The target was a bacterial FCP1 homology domain-containing protein, or possibly a single domain of one. Its site lay where a loop near the start of the chain met neighbouring helices and a short connecting loop, a surface of mixed charged, polar and hydrophobic side chains.

Target sequence: MNIYLDIDGVILANDIQEAKHSKEFIKYLTDNHNVYWLTTHCKGDAEYTVNFVSRYFDPETIELLKKIKPTNWDTLKTEAIDFDKPFLWFDDQLFDSEKDELDCRNLLDSWIEIDLSKNVDQLKDLIENFPSKSNG

Starting nanobody sequence: QVQLVESGGGLVRTGGSLRLSCAASGSNVSIEVAKWYRQAPGLQREWIATISKLGNTSYASSVEGRFTGSRENEETVYLYLNNLEPEDTAVYYCEVYIRSLDADYWGQGTQVTVSS

Backbone model:
């Protein structure tokens, strides 16, 4: 399925370090799914995105990040989503307008909210019980 | 200007221990992220450890459980090398990111030699 992945608050914790379990999570996603960046750090250039975050990640994780495909969007991240295909969106926070666009399509459950401040092991939990959510 | 100095290398027998130090000096320097690498003769440089701003650490599988990274302060990090083996013989380097300068710095390296 298509996976849309944010950076801040998802794989980069507190804007200063690689999130716990991020390497295993990124490996799981890239081995099993079509993974796309959906982040303010990627506007069509995945090489720039990886270079931007590389200082905070182990080199082994950086090699996995290079497998993630870019997206191009202007105002809202929902502009880059292919709504005609099953997808999950991993993000710590959406704008209200983005939530509205998902909700009006009955796809709000395709957003998997990440909150590492409440559950530092959340990425591991997702590997062990990966959402099998339909397109709804 | 930033200067980065590794130290603490030397000759040690198999099973021995060493503490490597990586110290940044200069006006208003703060290490955002430190990474330790090593390079044995004829081989490519190998990542071995990362130390985050908050002191969290991660390790390559080849050294996990034997090596421990730590942060003393904003200018200095350590790498403790325990249970050393001849295969650990290499020049050890640190790379640091200084966020205020948006730049990465490398030390000149410190030699570790492990004899049987």
């Amino acid at each position: 399925m298509n996976i849309y992945l944010d950076i801040d608050g998802v794989i980069l914790a507190n804007d200063i370090q690689e999130a716990k379990h991020s390497k295993e999570f990124i490996k799981y996603l890239t081995d099993n799914h079509n993974v796309y960046w959906l982040t303010t750090h990627c506007k069509g250039d995945a090489e720039y995105t990886v270079n931007f975050v590389s200082r905070y990640f182990d080199p082994e994780t950086i090699e996995l990040l290079k497998k993630i495909k870019p997206t191009n969007w202007d105002t809202l991240k929902t502009e880059a989503i292919d709504f005609d295909k099953p997808f999950l969106w991993f993000d710590d926070q959406l704008f209200d307008s983005e939530k509205d666009e998902l909700d009006c399509r009955n796809l709000l459950d395709s957003w998997i909210e990440i909150d590492l401040s409440k559950n530092v092991d959340q990425l591991k939990d997702l590997i062990e019980n990966f959402p099998s959510k339909s397109n709804g | 200007q930033v200067q980065l100095v590794e130290s603490g290398g030397g000759l040690v027998r198999t099973g021995g221990s060493l503490r490597l130090s990586c110290a940044a000096s200069g006006s208003n320097v703060s290490i955002e992220v430190a990474k330790w690498y090593r390079q044995a003769p004829g081989l490519q440089r190998e990542w071995i450890a990362t130390i985050s701003k908050l002191g969290n650490t991660s390790y390559a599988s080849s050294v996990e459980g034997r090596f421990t990274g730590s942060r003393e302060n904003e200018e200095t990090v350590y790498l403790y090398l325990n249970n050393l083996e001849p295969e650990d013989t290499a020049v050890y380097y640190c790379e640091v990111y200084i966020r205020s300068l948006d730049a990465d710095y490398w030390g000149q390296g410190t030699q570790v030699t492990v004899s049987s």

All structures and outcomes here were predicted by a structural model and, though plausible, were never checked by experiment. Numbering is sequential along each chain rather than by an antibody scheme, and residues belong to the binder unless marked as the target's.

At the start, CDR1 residues Glu32 and Val33 rested against target Tyr56, while Lys35 hydrogen bonded to the backbone of target Ser54 and Phe57. CDR2 met target Ile16, Gln17 and Asp58, framework Trp47 covered target Asp58 through Glu60, and CDR3 gathered around target Arg55. Each trial was made on, and compared with, the best design so far, called the parent sequence.

Trial 1 changed Leu54 to Arg and Ser58 to Glu, both in CDR2. Leu54 had leaned on target Ile16, and Ser58 had hydrogen bonded to target Asp58. By the model, the variant was less likely to bind, and it was set aside. It had no reliable placement on the target. Putting a carboxylate beside target Asp58 may have hurt, as may replacing a hydrophobic contact with a charge.

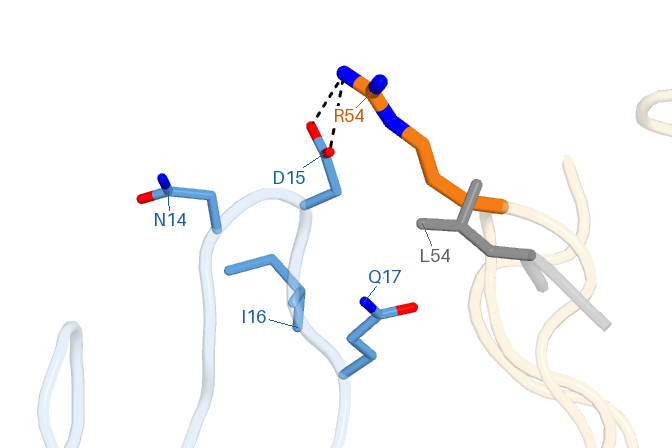
Leu54 to Arg, with the old side chain in gray, the new one in orange, and target Asn14, Asp15, Ile16 and Gln17 in blue. The close-ups each come from a single predicted structure, whose polar contacts are dashed; the text goes by what most predictions agree on, which may be fewer bonds.

Trial 2 changed Asn56 to Tyr and Ser58 to Lys, CDR2 residues that had hydrogen bonded to target Gln17 and Asp58, respectively. The model found this design more likely to bind, and it became the parent sequence. Tyr56 lay against target Gln17 and Glu18, hydrogen bonding to the latter, while Lys58 formed salt bridges with target Glu18 and Asp58. Elsewhere, Lys35 gained contact with target Arg55, Trp47 left target Glu60, and Thr50 lost its hydrogen bond to target Asp58. A positive charge between two acids plausibly helped, though the edits were not tested apart.

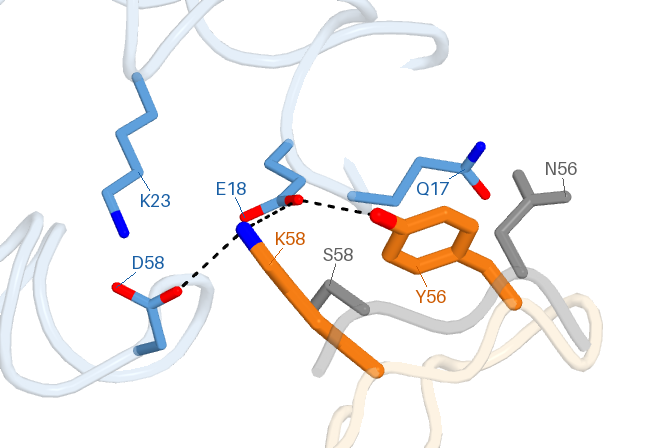
Ser58 to Lys and Asn56 to Tyr, beside target Gln17, Glu18, Lys23 and Asp58.

Trial 3 paired Val33 to Met in CDR1 with Lys58 to Asn. Val33 had touched target Arg55 and Tyr56, and Lys58 had bridged the two target acids. The result was far less likely to bind, by the model, and was dropped. No dependable pose emerged. Neutral asparagine could not replace the salt bridges, and the longer methionine may have crowded the interface.

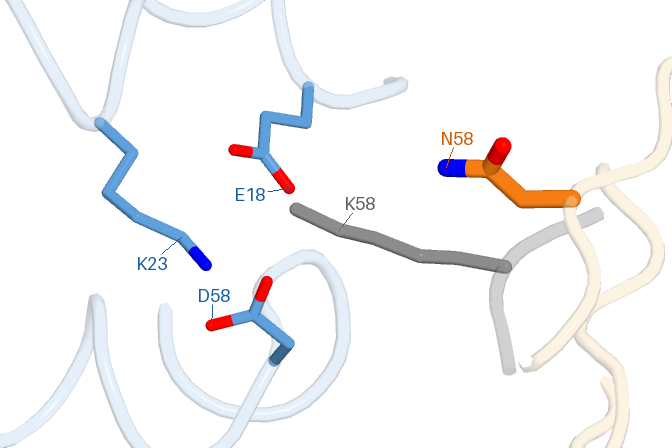
Lys58 to Asn, with target Glu18, Lys23 and Asp58.

Trial 4 changed Asn28 to Ser in CDR1 and Ser52 to Tyr in CDR2. Asn28 had made no lasting contact, and Ser52 had only grazed target Ile16 and Gln17. Binding became more likely in the model, and both edits were carried forward. Tyr52 reached target Gln17 and Tyr56 and hydrogen bonded to the latter's backbone, although Lys53 lost touch with target Ile16. Since Ser28 stayed out of contact, the likelier explanation was that the ring filled space that serine could not, with its hydroxyl securing it.

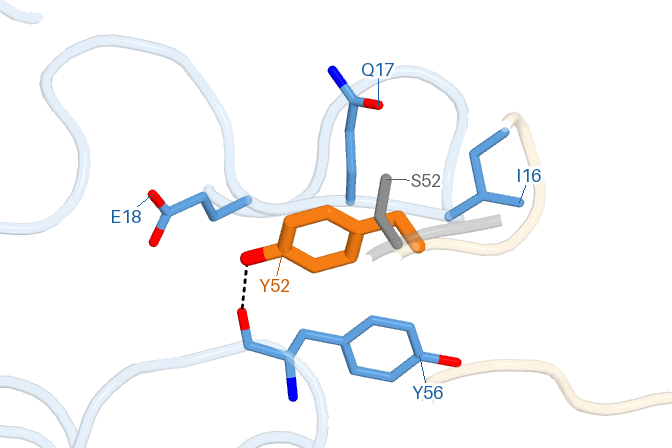
Ser52 to Tyr, among target Ile16, Gln17, Glu18 and Tyr56.

Trial 5 combined Tyr52 to Ser, Tyr56 to Asn and, in CDR3, Tyr97 to Phe. Tyr52 had held the contacts just described, Tyr56 had rested on target Gln17, and Tyr97 had touched and hydrogen bonded to target Arg55. The model judged the variant far less likely to bind, so the parent sequence stood. Ser52 merely brushed the target, Asn56 hydrogen bonded to target Gln17, and Phe97 kept its contact without the hydrogen bond. Lys58 also sat near the like charge of target Lys23. Losing the ring at position 52 was a plausible cause, though not an isolated one.

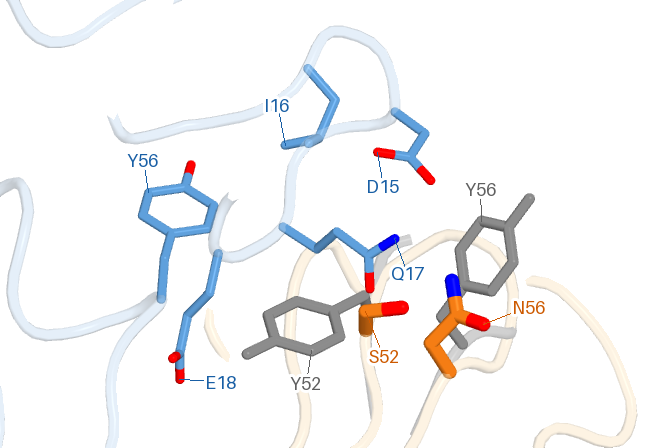
Tyr52 to Ser and Tyr56 to Asn, with target Asp15 through Glu18 and target Tyr56.

Trial 6 changed Glu32 to Trp in CDR1 and Asp102 to Tyr in CDR3. Glu32 had touched and hydrogen bonded to target Tyr56, and Asp102 had formed a salt bridge with target Arg55. This pair left the design less likely to bind, by the model, and was not kept. Trp32 preserved both interactions and added contact with target Ile16, but Tyr102 found no stable partner. The added surface may not have made up for removing two acids from around target Arg55 and Tyr56.

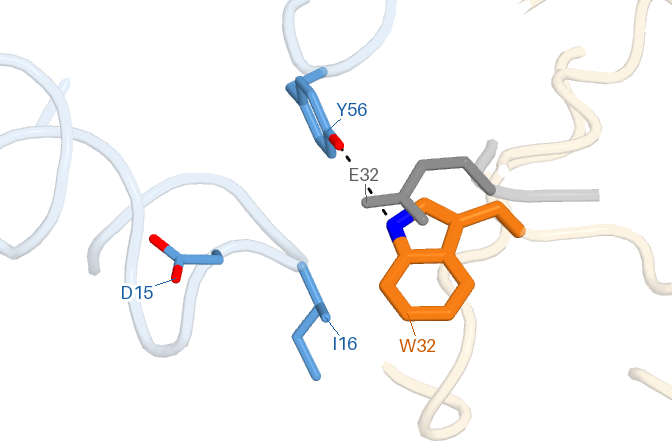
Glu32 to Trp, near target Asp15, Ile16 and Tyr56.

Trial 7 changed Thr57 to Val in CDR2, with Leu101 to Gln and Asp102 to Asn in CDR3. Only Asp102 had consistently engaged the target, through its salt bridge. By the model, this design was more likely to bind, and all three edits entered the parent sequence. Asn102 hydrogen bonded to target Arg55, while Val57 and Gln101 made no lasting contact. The contacts did not explain the gain, but suggested that position 102 needed no charge.

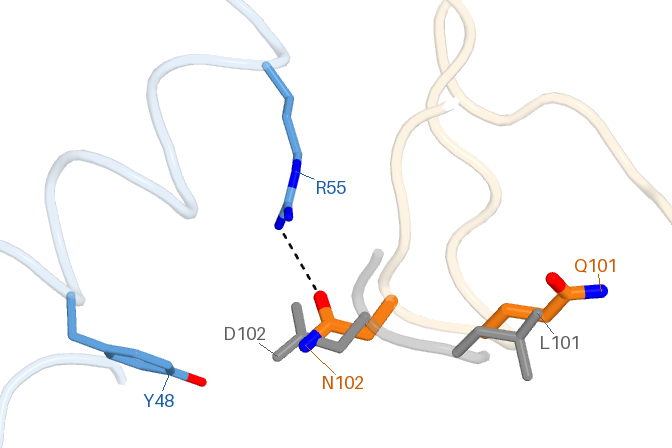
Asp102 to Asn and Leu101 to Gln, with target Tyr48 and Arg55.

Trial 8 changed Lys35 to Arg and Lys58 to Glu. Lys35 had bonded to the backbone of target Ser54 and Phe57 and touched target Arg55, while Lys58 had paired with target Glu18 and Asp58. Predicted binding became far less likely, and the edits were discarded. The model could not place the variant with confidence. Glutamate between two acids would probably be repelled, and arginine's broad head may have fitted the backbone site poorly.

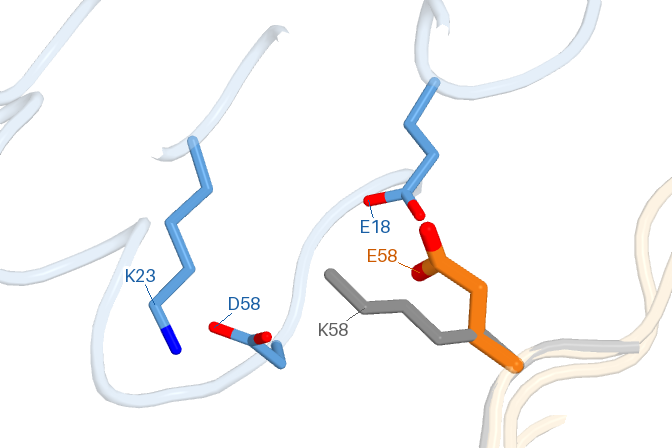
Lys58 to Glu, laid onto the parent sequence's pose beside target Glu18, Lys23 and Asp58.

Trial 9 paired Tyr56 to Pro with Arg99 to Val in CDR3. Tyr56 had lain against target Gln17, and Arg99 had hydrogen bonded to the backbone of target Asp15. The variant came out far less likely to bind in the model and was set aside. Pro56 hardly reached target Gln17, Val99 had no regular contact, and Asn102 lost its bond to target Arg55. Valine could not supply arginine's long-reaching hydrogen bond, and proline may also have distorted CDR2.

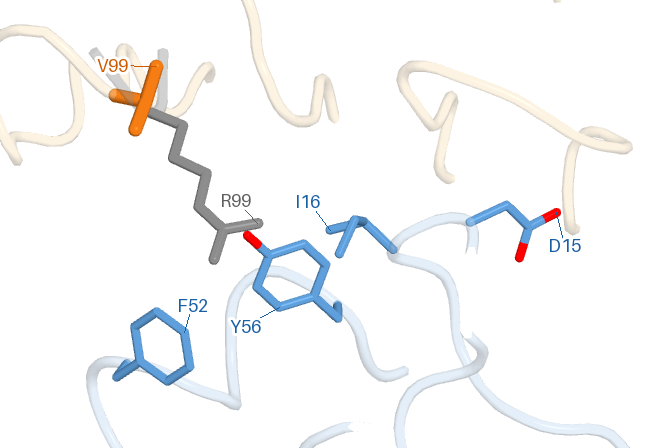
Arg99 to Val, with target Asp15, Ile16, Phe52 and Tyr56.

Trial 10 changed Tyr52 to Gln and, in CDR3, Asp104 to Trp. Tyr52 had nestled against target Gln17, Glu18 and Tyr56 with its backbone hydrogen bond intact, and Asp104 had formed a salt bridge with target Arg55. The model rated the design far less likely to bind, leaving the parent sequence in place. The pose was too uncertain to read, but losing the ring, the salt bridge or both could have been responsible.

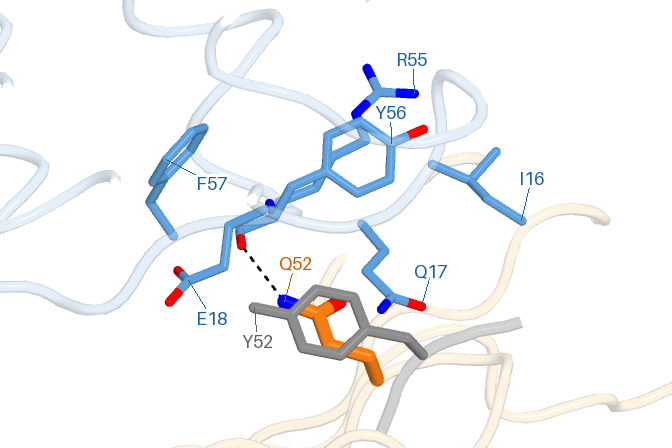
Tyr52 to Gln, with target Ile16 through Glu18 and Arg55 through Phe57.

Trial 11 combined Lys35 to Arg, Tyr56 to Leu and Asp104 to Phe. Lys35 had bonded to the target backbone, Tyr56 had touched target Gln17, and Asp104 had paired with target Arg55. Together the edits made binding far less likely, by the model, and none was retained. No trustworthy pose was found. Arg35 and an aromatic residue at position 104 had each appeared in an earlier setback, so disturbing either polar contact was a reasonable suspect.

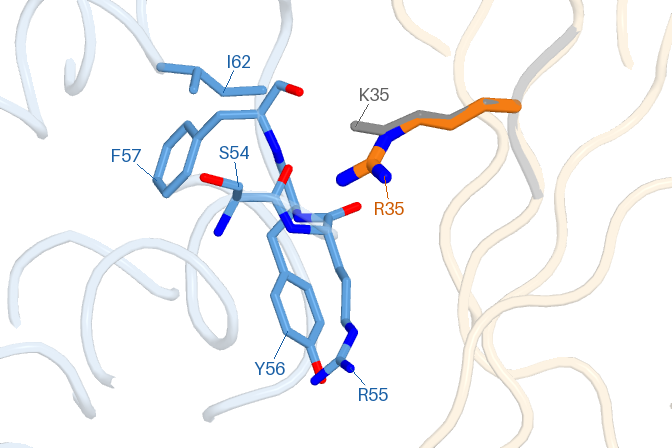
Lys35 to Arg, laid onto the parent sequence's pose near target Ser54 through Phe57 and Ile62.

Trial 12 changed Tyr56 to Asn and Asn102 to Asp. Tyr56 had rested on target Gln17, and Asn102 had hydrogen bonded to target Arg55. By the model, the variant was about as likely to bind as the parent sequence, which was retained. Asn56 touched and hydrogen bonded to target Gln17, Asp102 restored its salt bridge, and Tyr97 gained a hydrogen bond to target Arg55. Both positions seemed to accept either residue, unless opposing effects cancelled. This pointed toward Lys58 as the useful edit in trial 2.

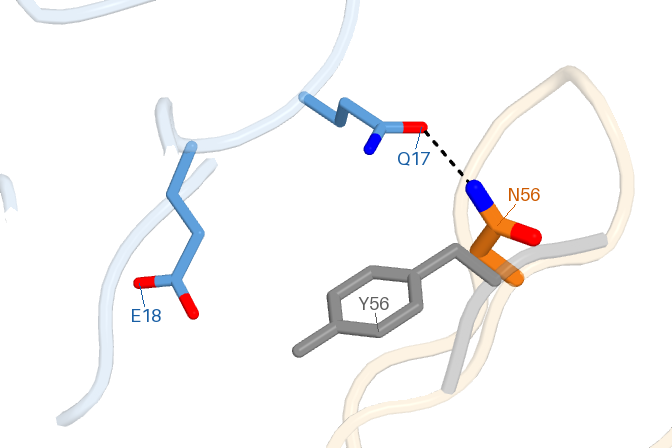
Tyr56 to Asn, beside target Gln17 and Glu18.

Trial 13 changed Tyr52 to Ser and Gln101 to Glu. Tyr52 had spanned target Gln17, Glu18 and Tyr56, whereas Gln101 had no consistent partner. The design was far less likely to bind, according to the model, and was dropped. Ser52 hydrogen bonded to target Gln17 but reached neither of the others, Glu101 stayed out of contact, and Asn102 lost its bond to target Arg55. This strengthened the case for tyrosine at position 52, although the new CDR3 charge may have contributed.

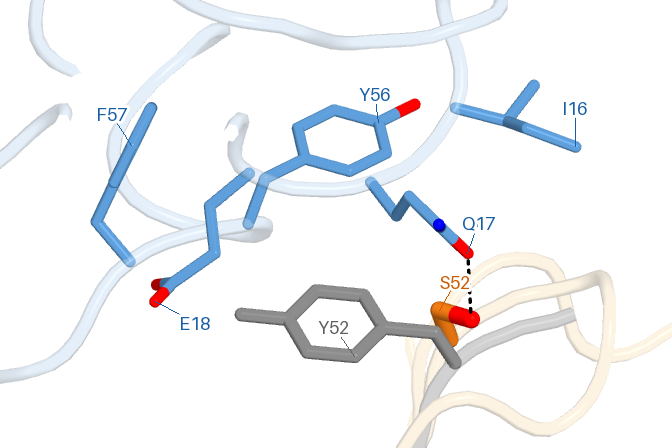
Tyr52 to Ser, among target Ile16, Gln17, Glu18, Tyr56 and Phe57.

Trial 14 changed Arg99 to Gln and Asp104 to Gly, CDR3 residues that had held the backbone of target Asp15 and the charge of target Arg55, respectively. The model made this variant far less likely to bind, and neither edit was kept. Neither new residue maintained contact. Glu32 left its place against target Tyr56 for a salt bridge with target Arg55, which Val33 now touched too. That rearrangement apparently could not replace the lost CDR3 contacts.

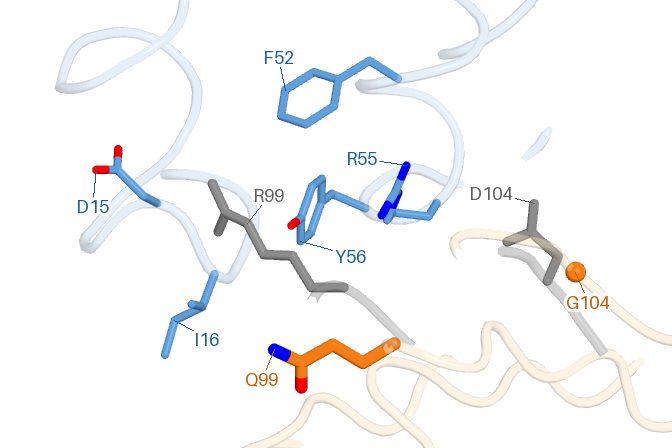
Arg99 to Gln and Asp104 to Gly, with target Asp15, Ile16, Phe52, Arg55 and Tyr56.

Trial 15 combined Glu32 to Arg, Tyr52 to His and Asn102 to Thr. Glu32 and Tyr52 had both touched and hydrogen bonded to target Tyr56, and Asn102 had bonded to target Arg55. Binding was far less likely, by the model, and the parent sequence stayed. The variant had no convincing placement. Histidine may have been too short to reach the target backbone, and Arg32 may have been repelled by target Arg55, but the effects could not be separated.

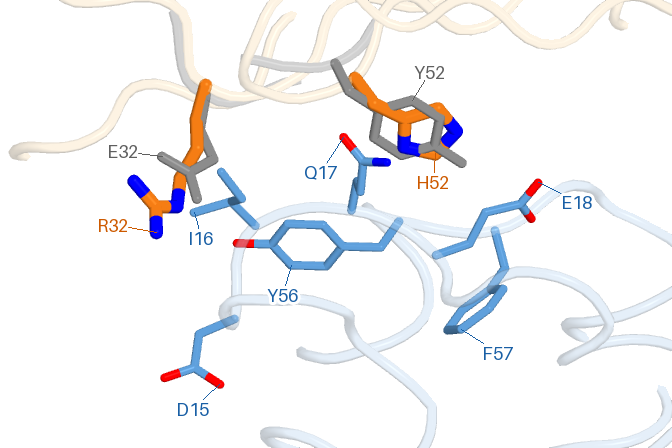
Tyr52 to His and Glu32 to Arg, laid onto the parent sequence's pose with target Asp15 through Glu18, Tyr56 and Phe57.

The best design came from trial 7 and carried Asn28 to Ser, Ser52 to Tyr, Asn56 to Tyr, Thr57 to Val, Ser58 to Lys, Leu101 to Gln and Asp102 to Asn. By the model, it was far more likely to bind than the starting nanobody, and its interface was predicted with moderate confidence.

Final sequence: QVQLVESGGGLVRTGGSLRLSCAASGSSVSIEVAKWYRQAPGLQREWIATIYKLGYVKYASSVEGRFTGSRENEETVYLYLNNLEPEDTAVYYCEVYIRSQNADYWGQGTQVTVSS

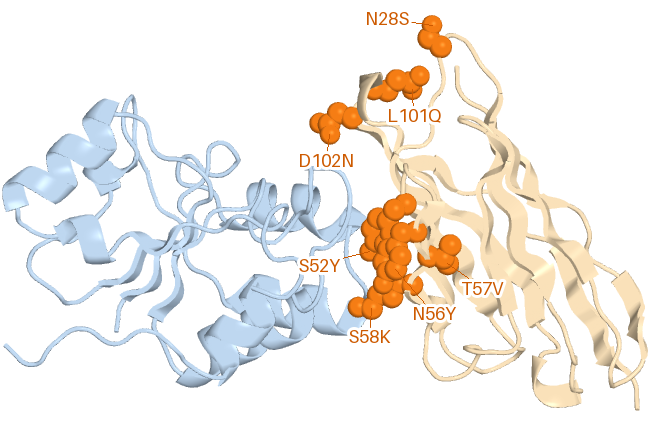
The final complex, with the target in pale blue, the binder in pale orange, and side chains that differ from the start as orange spheres.

Because every trial combined edits, the preferences of single positions remained inferences. The predictions most consistently favored tyrosine at position 52, reaching from target Gln17 and Glu18 to the backbone of target Tyr56, and lysine at position 58, between target Glu18 and Asp58. They also favored keeping Lys35 and Arg99 as long hydrogen bond donors to the target backbone, and surrounding target Arg55 with an acid at position 104, the ring of Tyr97, and asparagine or aspartate at position 102. Position 56 appeared to accept tyrosine or asparagine against target Gln17. The interface was completed by Glu32 and Val33 on target Tyr56, Leu54 on target Ile16, and Trp47 on target Asp58 and Pro59. The predictions disfavored designs with a smaller residue at position 52, glutamate or asparagine at 58, arginine at 35, proline at 56, a shorter side chain at 99, or no acid at 104.